The starting design is a 122-residue nanobody directed at the transcriptional regulator MntR, and the predictions give it no settled position on that target. Every structure here is computed, and every effect on binding is judged from those models, with nothing measured.

The target sequence: MTLKSSSEMYLETIYILSKSKPFVRSIDVAEYMNYSRPSVSRGIGILKKGNYITVDHNGHITLTDSGLLLAQKIYERHTVLSKVLMILGVDEETATEDACKIEHIISDKSFQALKKHVQDNKAL

The starting nanobody: QVQLQESGGGLVQPGGSLRLSCAASGFYLSKYNMSWVRQAPGEGREWVSYIYSFDKWDYYARSVKGRFTIARDNVKNTLYLLMDSLKSDDTAVYYCARIDYESMSGGADIHWGQGTQVTVSS

Residues are numbered sequentially along each chain, not by an antibody scheme. Each step mutates the incumbent, the best design so far, and is compared with it.

Q: After I99->Y in CDR3, does the nanobody bind MntR more or less avidly?

A: Less avidly, the prediction suggests. A branched aliphatic side chain becomes a larger aromatic one with a polar tip. Neither version docks convincingly, so contacts cannot explain the difference. The starting design stays.

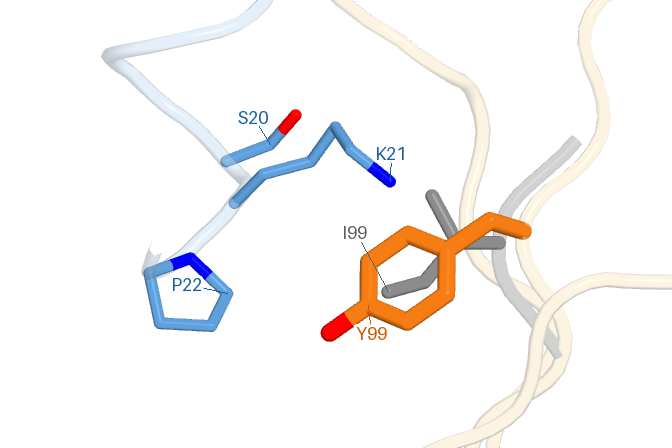
I99->Y near target S20, K21 and P22, with the old binder laid onto the new pose, the old side chain gray, the new one orange and target residues blue. Here and below, any dashes link polar atoms that lie close in one sampled model; the discussion ignores those that don't recur across predictions.

Q: If M104->D were made in CDR3, would binding suffer?

A: No, predicted binding would actually improve. The nanobody now takes up a definite position, in which D104 forms a salt bridge with target K109. Methionine has no charge to offer a lysine, so the new pairing plausibly helps locate the loop. This variant becomes the incumbent.

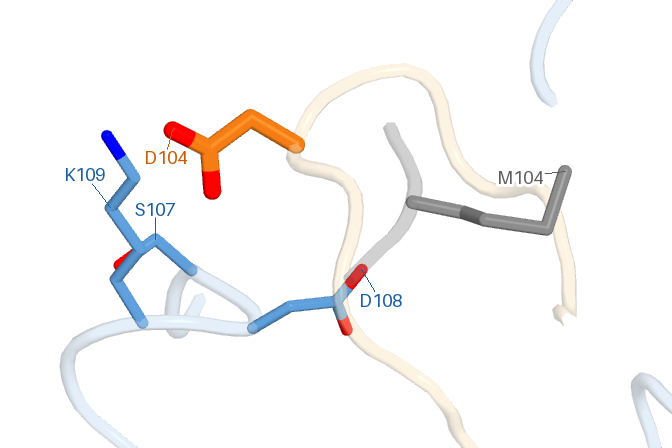
M104->D beside target S107, D108 and K109, with the old binder laid onto the new pose.

Q: Does Y101->F in CDR3 improve binding?

A: No, it is roughly neutral in the model. Binder Y101 lies against target L69 and K73 and hydrogen-bonds to the L69 backbone. Phenylalanine gives up that bond, but rests against L69, Q72 and K73 while its own backbone bonds to target Q112. Elsewhere, the backbone of binder K31 gains a hydrogen bond to target Q119, and binder S53 loses one to target K115. The hydroxyl appears dispensable when the ring remains. The incumbent keeps Y101.

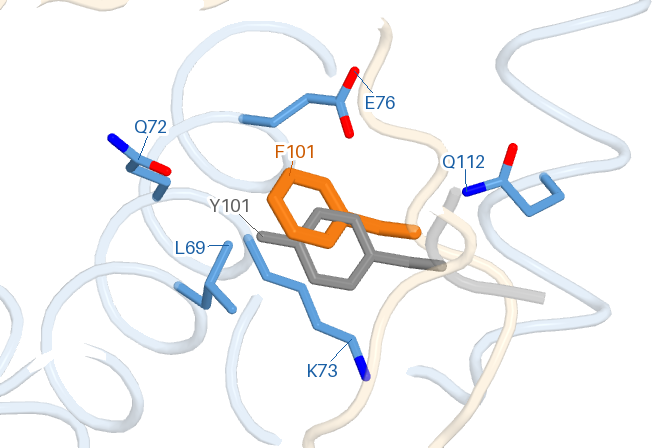
Y101->F among target L69, Q72, K73, E76 and Q112.

Q: Is D55->K/I110->L, in CDR2 and CDR3 respectively, likely to harm binding?

A: Yes, it is predicted to be very harmful. Binder D55 hydrogen-bonds to target Y75 and sits against T79, while binder I110 only grazes target L69. With both mutated, the nanobody can no longer be placed reliably. Reversing a charge near target K83 is a reasonable suspect, but neither mutation is tested alone, so the blame cannot be assigned. Both are dropped.

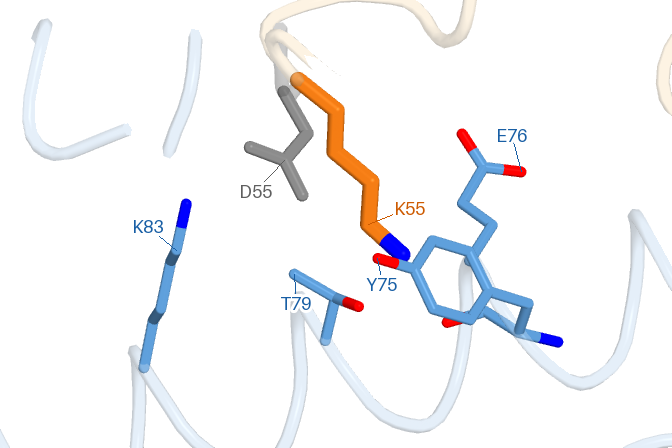
D55->K near target Y75, E76, T79 and K83, with the variant laid onto the earlier design's pose.

Q: Is W57->V in CDR2 affinity-enhancing, affinity-reducing or neutral?

A: Neutral, as computed. The tryptophan covers target Y15, K19 and Y75, whereas valine just brushes the latter two. Binder Y52 also stops leaning on target Y15, and hydrogen bonds vanish from binder D55 to target Y75 and from the binder D58 backbone to target K19. That these losses cost so little suggests the large ring contributes less than its contacts imply. Valine is not adopted.

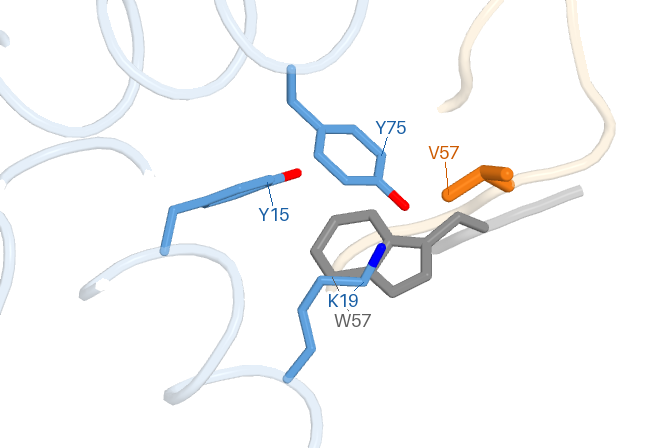
W57->V facing target Y15, K19 and Y75.

Q: After Y52->M in CDR2, does the nanobody hold its target more or less avidly?

A: Less avidly, by prediction. Binder Y52 hydrogen-bonds to target Y15 and nestles among Y15, Q72, Y75 and E76. Methionine retains only Y75 and E76. Binder S53 gains a hydrogen bond to target E76 and binder F54 reaches target V118, but in this setting those gains apparently do not repay the loss. The incumbent stands.

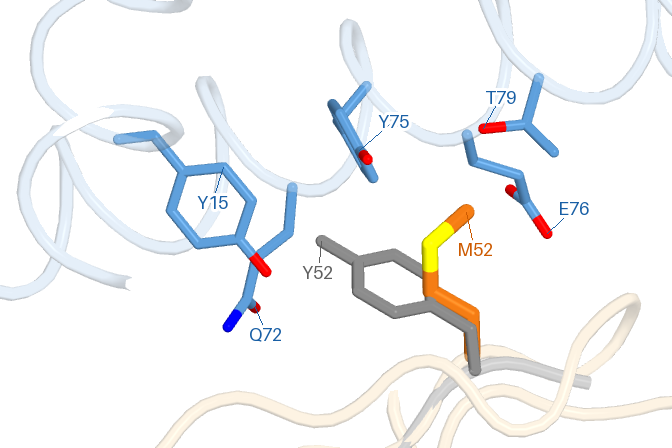
Y52->M with target Y15, Q72, Y75, E76 and T79.

Q: If W57->D were made in CDR2, would binding suffer?

A: No, modelled binding would improve. Aspartate forms a salt bridge with target K19, which tryptophan merely lay against, and both touches and hydrogen-bonds to target Y75. Binder D55 loses its own bond to Y75, and binder Y52 no longer presses on target Y15. Since valine was neutral here, the benefit probably comes from the carboxylate's charge and polarity more than from smaller size. D57 joins D104 in the incumbent.

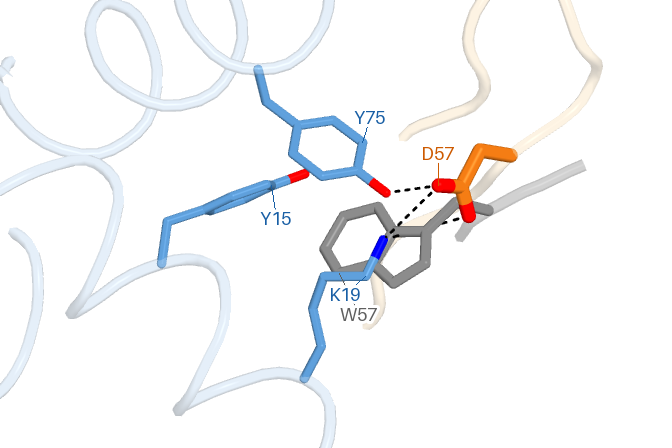
W57->D facing target Y15, K19 and Y75.

Q: Does Y101->D in CDR3 improve binding?

A: No, it makes predicted binding far worse. The tyrosine lay along target L69 and K73 and bonded to the L69 backbone; with aspartate, no dependable arrangement of the complex emerges. Given that phenylalanine was tolerated, losing the ring is a likely cause, and the nearby target acids E76 and D108 may also repel a carboxylate. A neighbouring lysine does not guarantee that an acid will fit. Y101 stays.

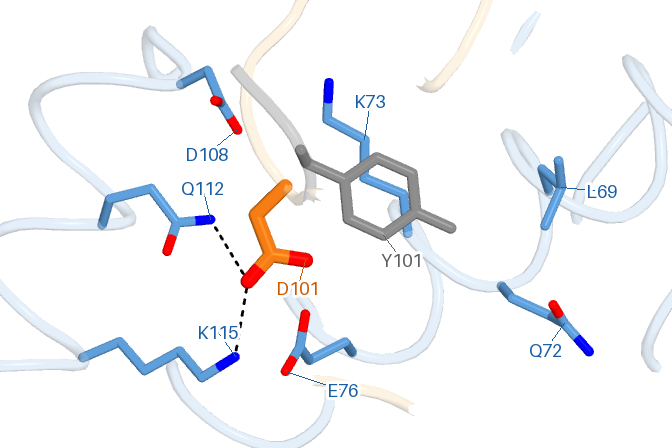
Y101->D with target L69, K73, E76 and D108 among the surrounding residues.

Q: With D57 in place, is Y52->M likely to be harmful?

A: No, it is expected to be beneficial. In this incumbent, binder Y52 still hydrogen-bonds to target Y15 but packs only against Q72, Y75 and E76. Methionine fits along target Y75, E76 and T79, and binder D57 takes over the bonding to Y15. Hydrogen bonds are lost from binder W47 to target D65, from D57 to target Y75, and from the binder D58 backbone to target K19.

The same mutation hurt alongside W57. A plausible reading is that tyrosine becomes replaceable once a neighbour can satisfy target Y15, so a mutation's value depends on its background. M52 is carried forward.

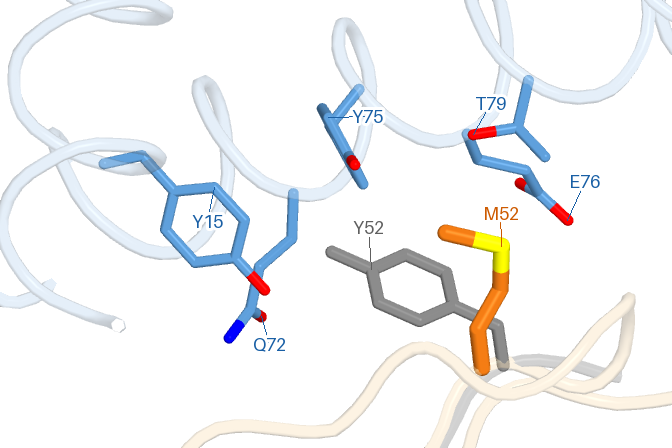
Y52->M with target Y15, Q72, Y75, E76 and T79 around it.

Q: How should Y59->L in CDR2 be classed: affinity-enhancing, affinity-reducing or neutral?

A: Strongly affinity-reducing, in the prediction. Binder Y59 spans target Y15 and L68. Leucine keeps Y15 but leaves L68 for S18 and K19. Binder M52 loses target T79, binder D57 loses its bond to target Y15, and binder Y101 trades its bond to the target L69 backbone for one to Q72, while settling against both residues. The ring's reach to L68 may be what keeps the wider interface aligned. Y59 is retained.

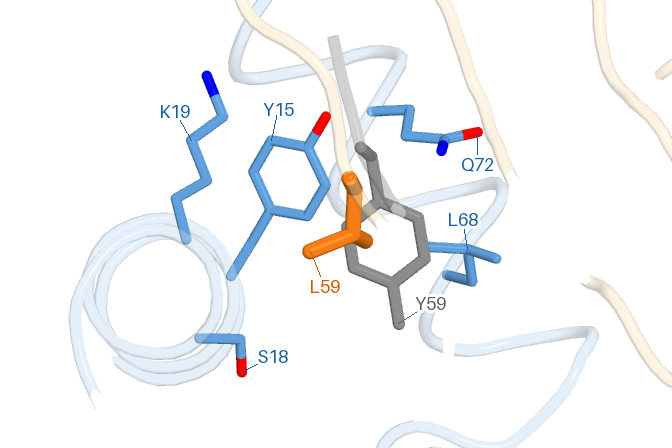
Y59->L near target Y15, S18, K19, L68 and Q72.

Q: After K56->G in CDR2, is MntR bound more or less avidly?

A: Apparently neither; computed binding looks unchanged. Neither lysine nor glycine makes lasting contact with the target. On either side, binder D55 slips off target T79 and binder D57 loses its bond to target Y15, at no evident net cost. The incumbent is unchanged.

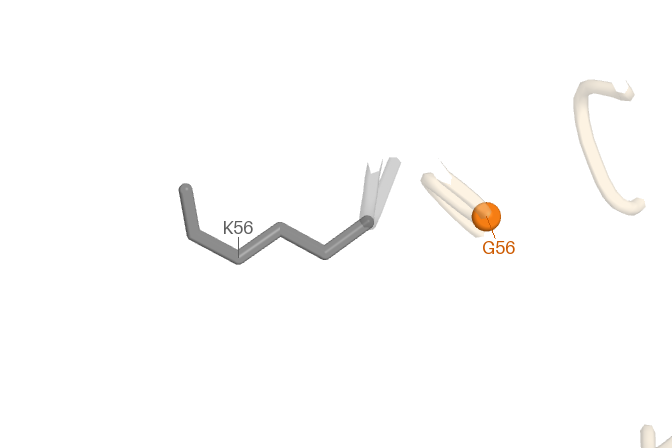
K56->G, with no target residue close enough to be drawn.

Q: If Y28->T were made in CDR1, would binding suffer?

A: No, it is predicted to hold steady. Position 28 has no consistent partner on MntR with either side chain, which fits its indifference to swapping a large ring for a small polar group. The incumbent again stays.

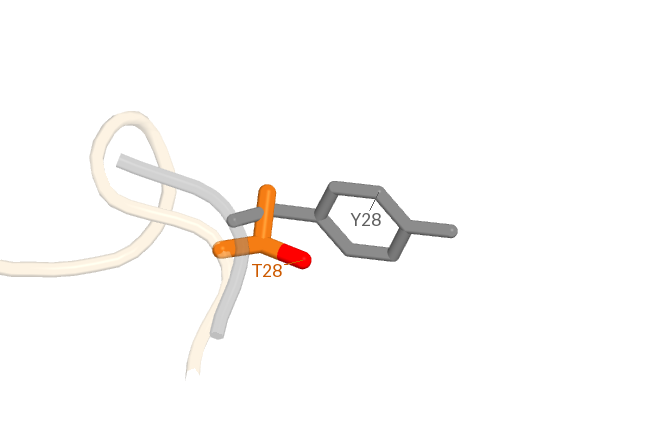
Y28->T, with no target residue near enough to appear.

Q: Does the combination Y28->T/K56->G improve binding?

A: Yes, in the model it does, although each mutation alone was neutral. Neither position engages the target steadily, before or after. The binder D58 backbone regains its hydrogen bond to target K19, while binder D55 leaves target T79 and binder D57 loses both its bond to target Y15 and its packing against Y75. These contacts do not explain the gain. Glycine might let CDR2 adopt an easier shape, but that would not tell us why T28 is also needed. The pair enters the incumbent.

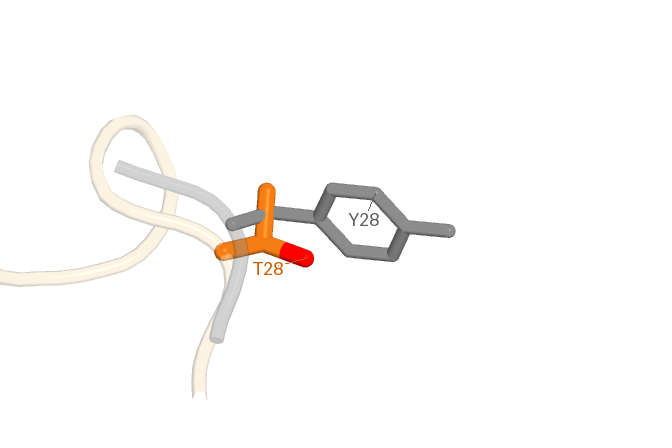
Y28->T from the Y28->T/K56->G pair, with no target residue close enough to be drawn.

Q: Is Y101->N in CDR3 likely to be harmful?

A: Yes, the predicted harm is large. Tyrosine bonds to the backbone of target L69 and lies against K73. The shorter asparagine does neither and only skims target E76, D108 and Q112. Binder D55 gains a salt bridge to target K83, but binder F54 comes away from target T79. Asparagine is uncharged, so repulsion cannot account for both this result and that of aspartate; the missing aromatic ring is the likelier common cause. Y101 remains.

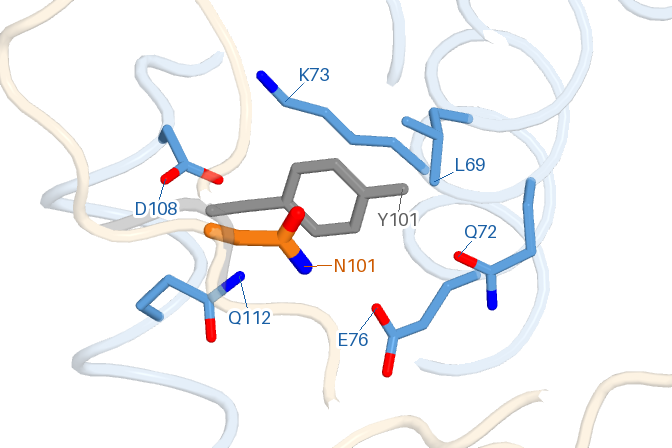
Y101->N among target L69, Q72, K73, E76, D108 and Q112.

Q: Would you class M52->K in CDR2 as affinity-enhancing, affinity-reducing or neutral?

A: Affinity-reducing, and by a wide computed margin. Methionine lies along target Y75, E76 and T79, whereas the lysine variant finds no trustworthy placement. E76 might look like a partner for lysine, but this site has accommodated the uncharged tyrosine and methionine, and burying a charge probably costs more than pairing could return. M52 is kept.

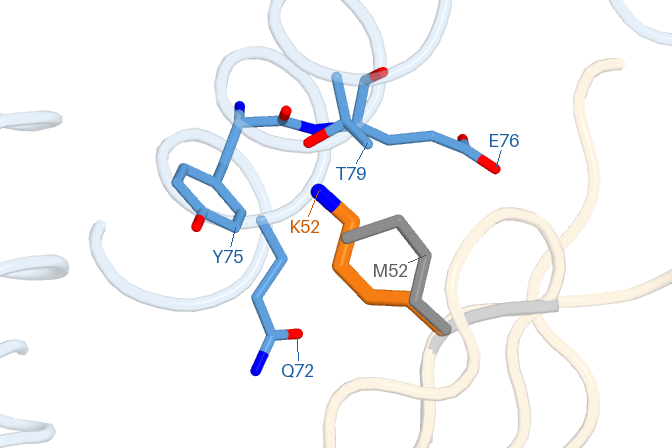
M52->K near target Q72, Y75, E76 and T79, with the variant laid onto the earlier design's pose.

The best design of the series carries Y28->T/Y52->M/K56->G/W57->D/M104->D. It ranks far above the start in predicted binding, and its interface is modelled with confidence.

Its sequence: QVQLQESGGGLVQPGGSLRLSCAASGFTLSKYNMSWVRQAPGEGREWVSYIMSFDGDDYYARSVKGRFTIARDNVKNTLYLLMDSLKSDDTAVYYCARIDYESDSGGADIHWGQGTQVTVSS

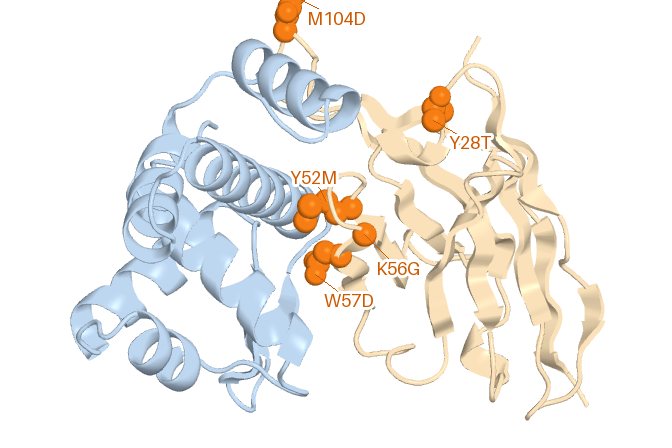
The whole final complex, with the target pale blue, the binder pale orange and the side chains that differ from the start as orange spheres.

What does MntR want from a binder? The predictions favor aromatic and nonpolar side chains along its helical surface from D65 to K83. Binder position 101 wants an aromatic ring, tyrosine or phenylalanine, beside target L69 and K73, and position 59 wants a tyrosine spanning target Y15 and L68. Methionine suits position 52 when aspartate occupies 57. Binder W47, Y50, F54 and I99 complete this surface in the final model, though only I99 was varied.

Around that core, the predictions favor complementary polar groups. Binder D57 pairs with target K19 and binder K31 with target D120, while binder N33 and S53 hydrogen-bond to target E76 and K115. Aspartate is preferred to methionine at 104, although its salt bridge to target K109 is not among the final model's contacts. Binder T28 and G56 help only together, and apparently indirectly.

The predictions argue against small polar residues at binder position 101, leucine at 59, lysine at 52 and the D55->K/I110->L pair, and, with less structural support, tyrosine at 99.